The target was a peroxiredoxin from Pseudomonadota.

Target sequence: MYFARGIRAPSFSLRSTDDTRLNLSDLAGKYGTVVVFICNHCPYVVRALEDMKFEAQALQNKGIEVIAICSNDPIKYPDDSFDKMQKFAVQNAFNFPYLHDEDQSVARAYDAQCTPDFFGFNSALELEYRGRLNNRRDGATGLSRELYDAMMQIKETGKGPDQQLPSIGCSIKWAD

Starting minibinder: MEKIFKELIEMYKRESKKKSPKEKYRLKIEILREAENLFKSSGYEKEYDKFVKELFKEIKKVN

In silico complex, binder last:
């Protein structure tokens, strides 16, 4: 079930790859917040990572924060263990917090479907964007910065765009 | 390696003052990248993991 527009972000308190525990309320941005579900091994995430870091910095410069969450089951997928998450964040120079949803309750509350899966919230933590990062995988001749443009509209108006294209990625790896 | 460990801790002490949790996160990632570069060419993955755990113990004492 998809998270509806206007619904308030489910809260969380998760272990961060800097070995602290971080809450949504501590990390939320003054003008908006992006939550993205990723993992360490998904080709869609790996291919998009430099774009995600670029956009995260651009958003942060505008008072919008970015939070990444891994919810994949590390027993079935050892490459998604917390230790591997920390190495992934270090090796790729993450410029946004990367948190471990160990019991998968956050992925369930957000109705996350894939990695990457982007959720954009206004300053009141109400969902106004659910979609993809950009159009790079379409093979288009011009880059459309769909997440960034949506978040700029949300910052200015509190409301997301009418058209939002879904993110494509690997399925979330649920525990049994 | 003890000298470099202390230097990284002192760098964190200096740079982390008055930073938000998000800024502290980024700073810690930068420190861990420096540590990884020291062990990367030597093939000491086990030593890297131990070093990281000890580094985080000391960083927690600062905050």
């Amino acid at each position: 079930m998809y998270f509806a527009r206007g619904i308030r972000a489910p809260s969380f308190s998760l272990r961060s790859t800097d070995d602290t525990r971080l809450n949504l309320s501590d990390l939320a941005g003054k003008y908006g917040t992006v939550v993205v579900f990723i993992c360490n091994h998904c080709p869609y995430v790996v291919r998009a990572l430099e774009d995600m870091k670029f956009e995260a910095q651009a958003l942060q410069n505008k008072g919008i924060e970015v939070i990444a969450i891994c919810s994949n089951d590390p027993i079935k997928y050892p490459d998604d263990s917390f230790d591997k998450m920390q190495k992934f964040a270090v090796q790729n120079a993450f410029n946004f917090p990367y948190l471990h949803d160990e019991d998968q309750s956050v992925a369930r509350a957000y109705d996350a479907q894939c990695t990457p899966d982007f959720f954009g919230f206004n300053s009141a933590l109400e969902l106004e964007y659910r979609g993809r990062l950009n159009n790079r995988r379409d093979g288009a001749t011009g880059l459309s910065r769909e997440l960034y443009d949506a978040m700029m509209q949300i910052k200015e108006t509190g409301k997301g765009p009418d058209q939002q294209l879904p993110s494509i990625g690997c399925s979330i790896k649920w525990a049994d | 390696m003890e000298k470099i460990f202390k230097e990284l801790i002192e760098m964190y002490k200096r740079e982390s003052k008055k930073k938000s949790p998000k800024e502290k996160y980024r700073l810690k990632i930068e420190i861990l990248r420096e540590a990884e570069n020291l062990f990367k060419s030597s093939g000491y993955e086990k030593e890297y993991d131990k070093f990281v755990k000890e580094l985080f113990k000391e960083i927690k004492k600062v905050n």

All structures here were modeled, and the effects on binding are estimates that remain untested in the lab.

The first design changed the starting binder by K to E at position 22, R to W at 26 and K to Q at 60. K22 and K60 had formed salt bridges with the target's E65 and D19, and R26 had hydrogen-bonded to its Q57. Predicted binding fell sharply, and no reliable complex emerged. Stripping positive charges from beside target acids, and facing E65 with another acid, probably contributed, though the replacements could not be judged separately.

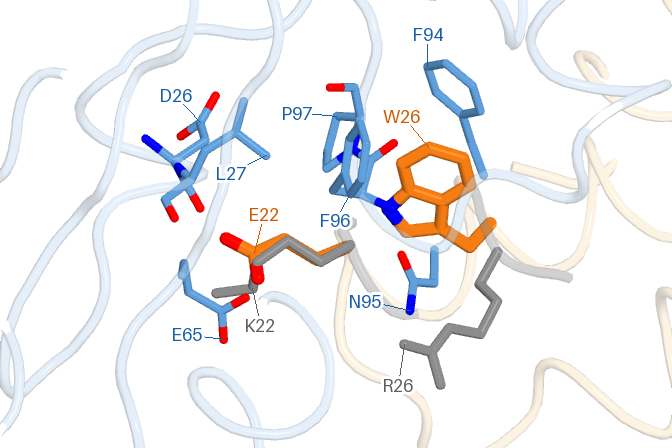
Replacements at binder positions 22 and 26 overlaid on the starting pose near target E65 and N95, with old side chains gray, new ones orange and target residues blue. Throughout, dashed lines are the polar contacts of just the one model drawn; the text goes by what most predictions agree on, which may be fewer bonds.

Again from the starting binder came R to K at position 33 and K to R at 60. R33 had hydrogen-bonded to the backbone of target V90 and Q91, while K60 paired with target D19. Modeled engagement of the target intensified, and this became the template, the base for further replacements. K33 kept the Q91 backbone bond and the contact with V90, and R60 kept the salt bridge. Both stayed positive, but the contacts did not explain the gain.

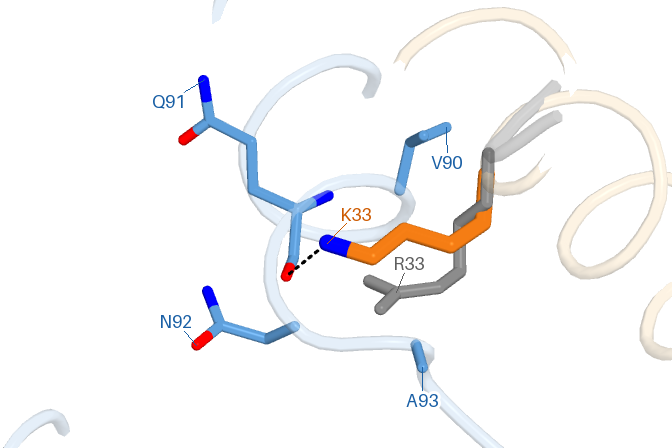
R to K at binder position 33, beside target V90, Q91 and A93.

Next were Y to E at position 25, R to M at 26 and R to V at 60. Y25 had lain against target T17, D18, F96 and P97, hydrogen-bonding to T17 and the Y98 backbone; R26 and R60 had met target Q57 and D19. The model suggested far lower affinity and could not place the binder with confidence. Trading a well-seated ring for an acid near D18 was a plausible cause, alongside the loss of both arginines.

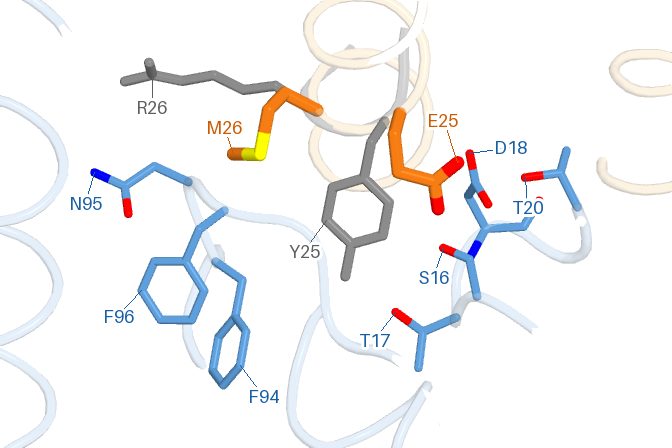
Replacements at binder positions 25 and 26, overlaid on the template's pose near target T17, D18 and F96.

Another design combined Y to Q at position 25, the ring beside target F96 and P97, with Y to K at 48, which had only grazed target V90. It was expected to bind much worse, and its placement was uncertain. Glutamine can hydrogen-bond but lacks a broad aromatic face, which may have mattered, although the lysine could also have been responsible.

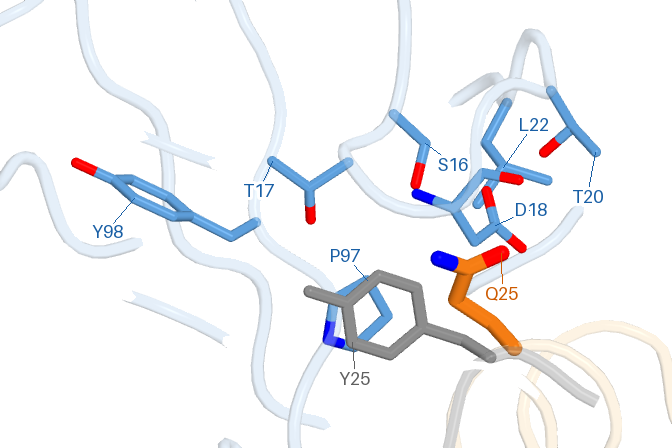
Y to Q at binder position 25, overlaid on the template's pose near target T17, D18 and P97.

K to R at position 28 was then paired with K to H at 33. K28 had made a salt bridge with target D18, and K33 had reached the target's Q91 backbone. Predicted binding was greatly reduced, with no dependable pose to inspect. Histidine is shorter than lysine and mostly neutral, so it may have missed that backbone, or the bulkier tip of arginine may have fitted poorly at D18.

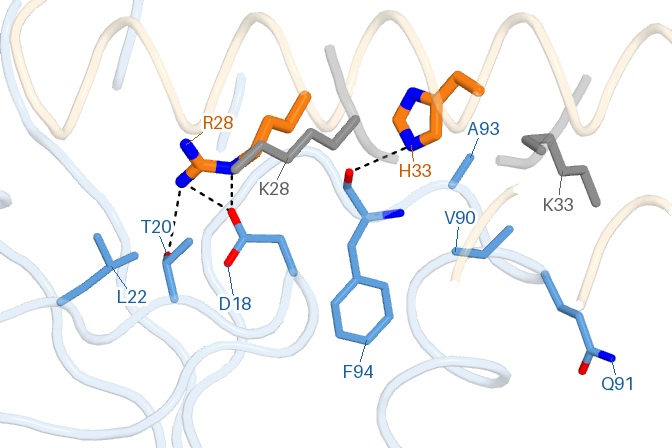
Replacements at binder positions 28 and 33, near target D18, V90 and Q91.

A single replacement followed, F to Y at position 56, where the ring had rested against target D18 and D19. Computed engagement waned drastically, and the model settled on no trustworthy arrangement. The only addition was a hydroxyl, suggesting that this spot had little room for a longer ring or could not satisfy its polar tip.

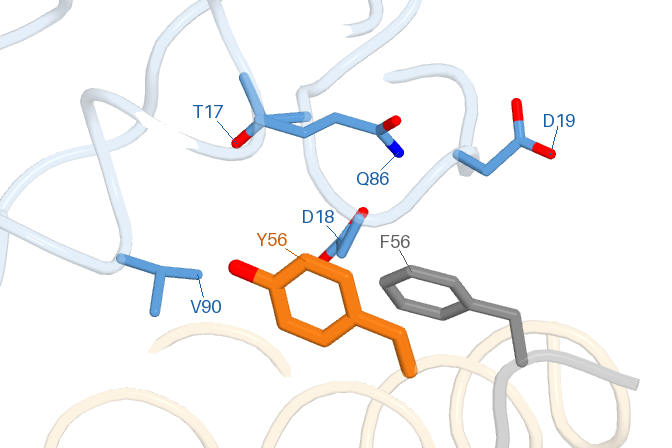
F to Y at binder position 56, near target D18 and D19.

F to Y at position 56 also appeared with L to M at 32 and D to W at 49. Besides the F56 contacts, this involved L32, which had leaned on target V90, and D49, which had paired with target K87. Affinity was modeled as far below the template's. The binder shifted: W49 lay against V90 and Q91, M32 scarcely reached V90, and Y56 kept D18 but not D19. The binder's K22 and Y25 also lost their links to target E65 and T17. New contacts elsewhere apparently could not compensate, and the tyrosine alone had already been costly.

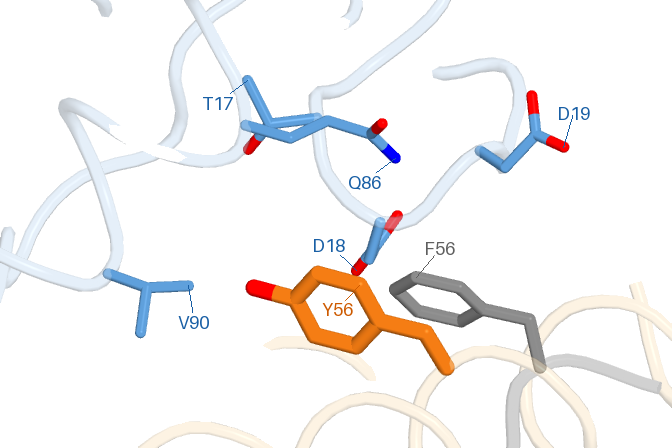
F to Y at binder position 56, with target D18, D19, Q86 and V90.

R to T at position 60 replaced the arginine that bridged to target D19. The variant was predicted to bind about equally well, so the template stayed. T60 hydrogen-bonded to the target's D18 backbone, and the binder's K53 gained a salt bridge with target D83. These may have offset the lost charge pair, which seemed dispensable.

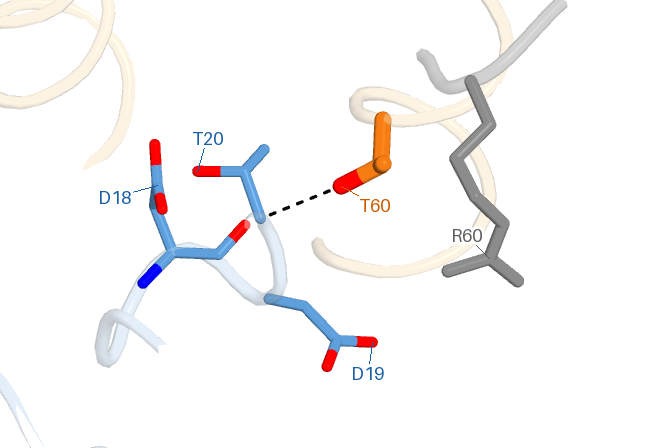
R to T at binder position 60, near target D18, D19 and T20.

The next design made K to R at position 22 and Y to F at 48. K22 had touched target P97 and paired with E65, while Y48 had brushed target V90. Predicted binding improved, and both replacements entered the template. R22 kept the lysine's contacts and also reached target Q60, whereas F48 had no consistent partner. Arginine's broader charged tip offered a likely explanation, though neither change was tried alone.

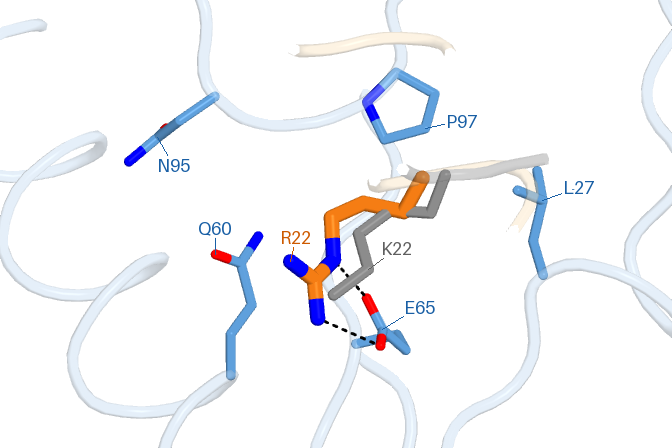
K to R at binder position 22, near target Q60, E65 and P97.

F to L at position 56 revisited the residue against target D18 and D19. Modeled engagement strengthened, making this the template. L56 touched the same residues, and the binder's R60 gained a hydrogen bond to the D19 backbone. Taken with the tyrosine result, this suggested that a compact nonpolar side chain let the binder sit more comfortably against that loop.

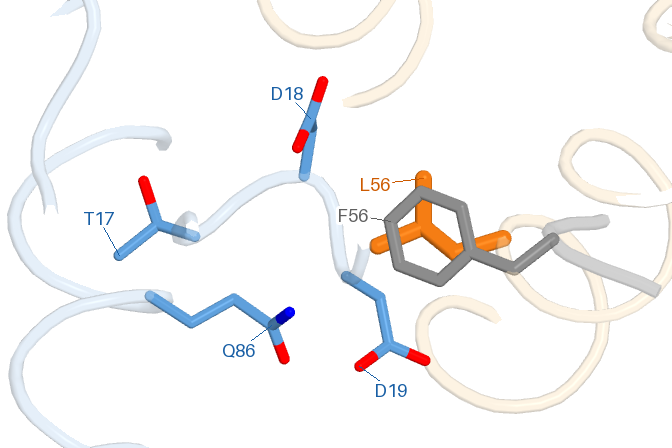
F to L at binder position 56, beside target D18 and D19.

Then came Y to S at position 25, R to V at 26 and K to E at 50. Y25 had spanned target T17, D18, F96 and P97, R26 had bonded to target Q57, and K50 had no regular contact. The model put affinity lower than before. S25 reached only P97, V26 touched N95 and F96 without the Q57 bond, and E50 stayed clear of the target. The binder's I29 also lost target V90. The shorter side chains probably left this patch underfilled.

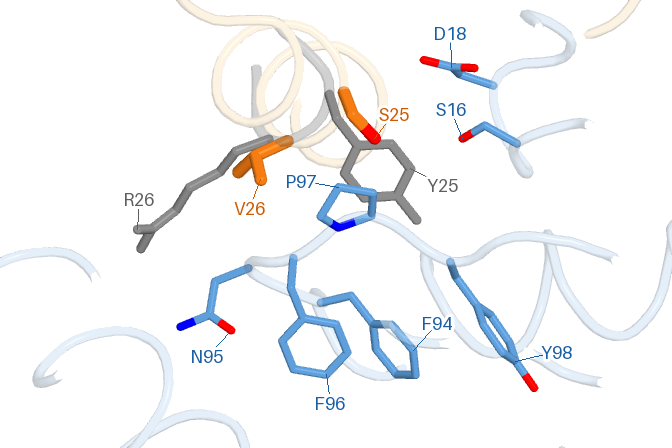
Replacements at binder positions 25 and 26, near target D18, N95, F96 and P97.

K to I at position 28, L to Q at 32 and D to N at 49 were tried together. The old residues had met target D18, V90 and K87, respectively. Much weaker binding was expected, and no convincing complex formed in the model. Removing the charges behind the D18 and K87 salt bridges could have hurt, as could putting a polar amide against the valine.

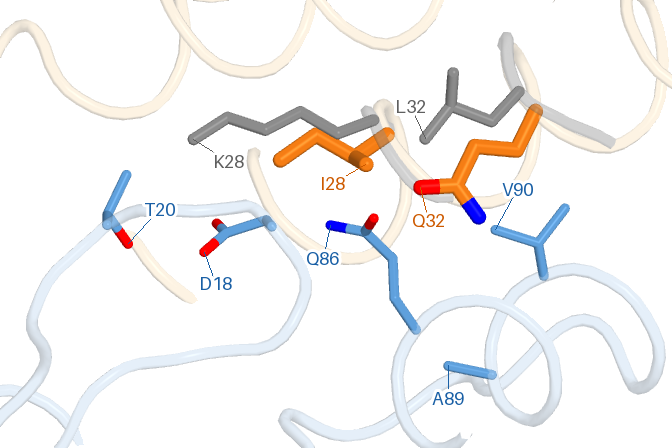
Replacements at binder positions 28 and 32, overlaid on the template's pose near target D18 and V90.

Another combination was V to L at position 52, L to F at 56 and R to K at 60. V52 had touched target Q86, L56 had touched D18 and D19, and R60 had bound both the side chain and backbone of D19. Predicted binding dropped steeply. L52 still met Q86 and F56 spread onto T17 and Q86, but K60 hardly reached D19. Despite its wider contact, the ring may have crowded the site alongside the larger L52.

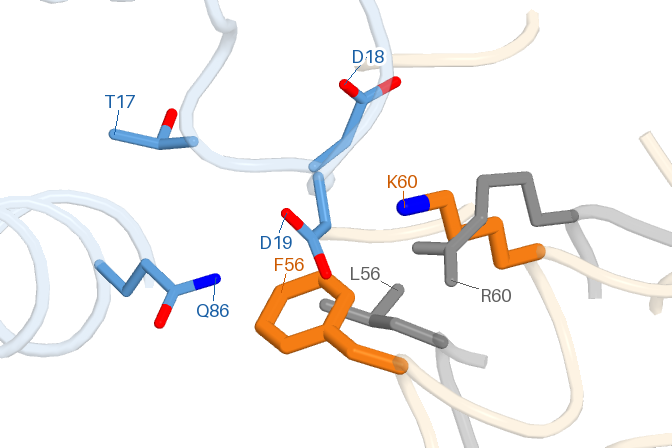
Replacements at binder positions 56 and 60, near target T17, D18, D19 and Q86.

A further design made K to R at position 24, E to M at 36 and V to M at 52. K24 had no lasting target contact, E36 had skimmed target V90 and Q91, and V52 had touched target Q86. Computed engagement increased, and the template took all three. M36 settled against V90 and Q91, M52 kept Q86, and R24 remained without a partner. Swapping an acid for a flexible nonpolar chain beside V90 was a plausible source of the gain, but was not tested by itself.

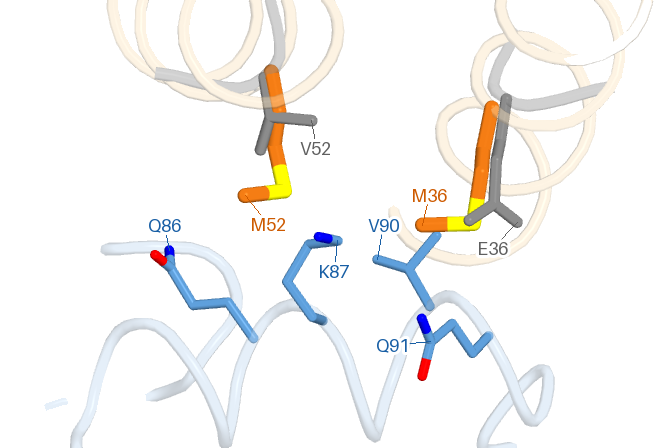
Replacements at binder positions 36 and 52, near target Q86, V90 and Q91.

L to Y at position 32 changed only the leucine against target V90. The model pointed to much lower affinity. Y32 still touched V90, but the binder's M52 lost target Q86 and its L56 lost D18 and D19. The larger ring probably propped the binder's third helix away from the target.

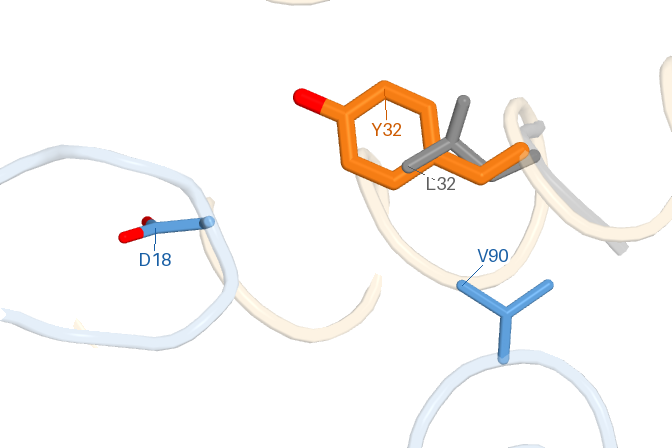
L to Y at binder position 32, between target D18 and V90.

K to M at position 3 came with Y to L at 44; neither old residue had a stable contact with the target. Binding was predicted to be about the same, and the template was kept. The new residues found no steady partners either, as expected of positions outside the interface.

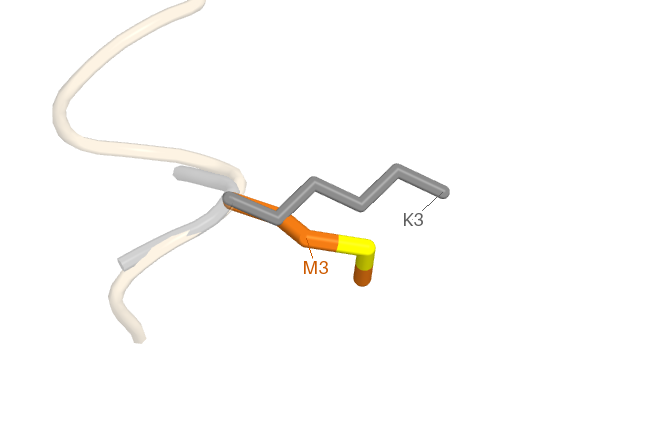
K to M at binder position 3, with no target residue near enough to show.

The best design overall carried R22, R24, K33, M36, F48, M52, L56 and R60. Its modeled interface was confident, and it was predicted to bind far better than the starting binder.

Final sequence: MEKIFKELIEMYKRESKKKSPRERYRLKIEILKEAMNLFKSSGYEKEFDKFMKELLKEIRKVN

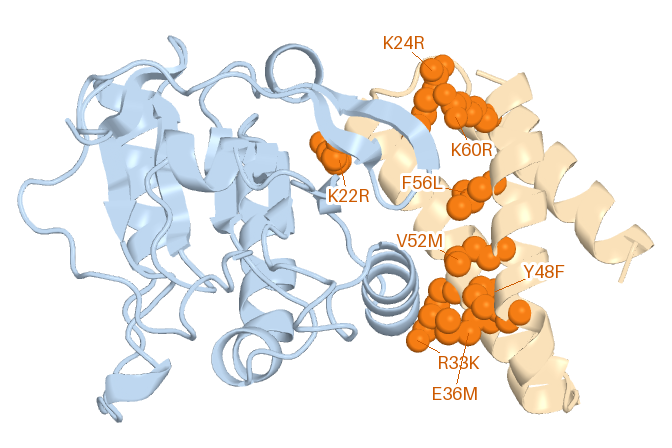
The final complex, with the target pale blue, the binder pale orange and side chains differing from the start as orange spheres.

The predictions favored a binder whose second and third helices combined snug nonpolar contacts with matching charges. Binder I29, L32 and M36 covered target V90, with K33 bonding to the Q91 backbone, while M52 met target Q86 and L56 met D18 and D19. Y25 supplied an aromatic face at target F96 and P97, and R26 a hydrogen bond to target Q57. Positive residues suited binder positions 22, 28 and 53, opposite target E65, D18 and D83, and an acid suited 49, opposite K87. Position 60 accepted threonine as well as arginine.

The clearest things to avoid were tyrosine at binder position 32 and an aromatic ring at 56, where leucine did best. Every design that replaced Y25, R26, K28 or D49 also had weaker predicted binding, though always with other replacements present, so keeping them was the cautious choice.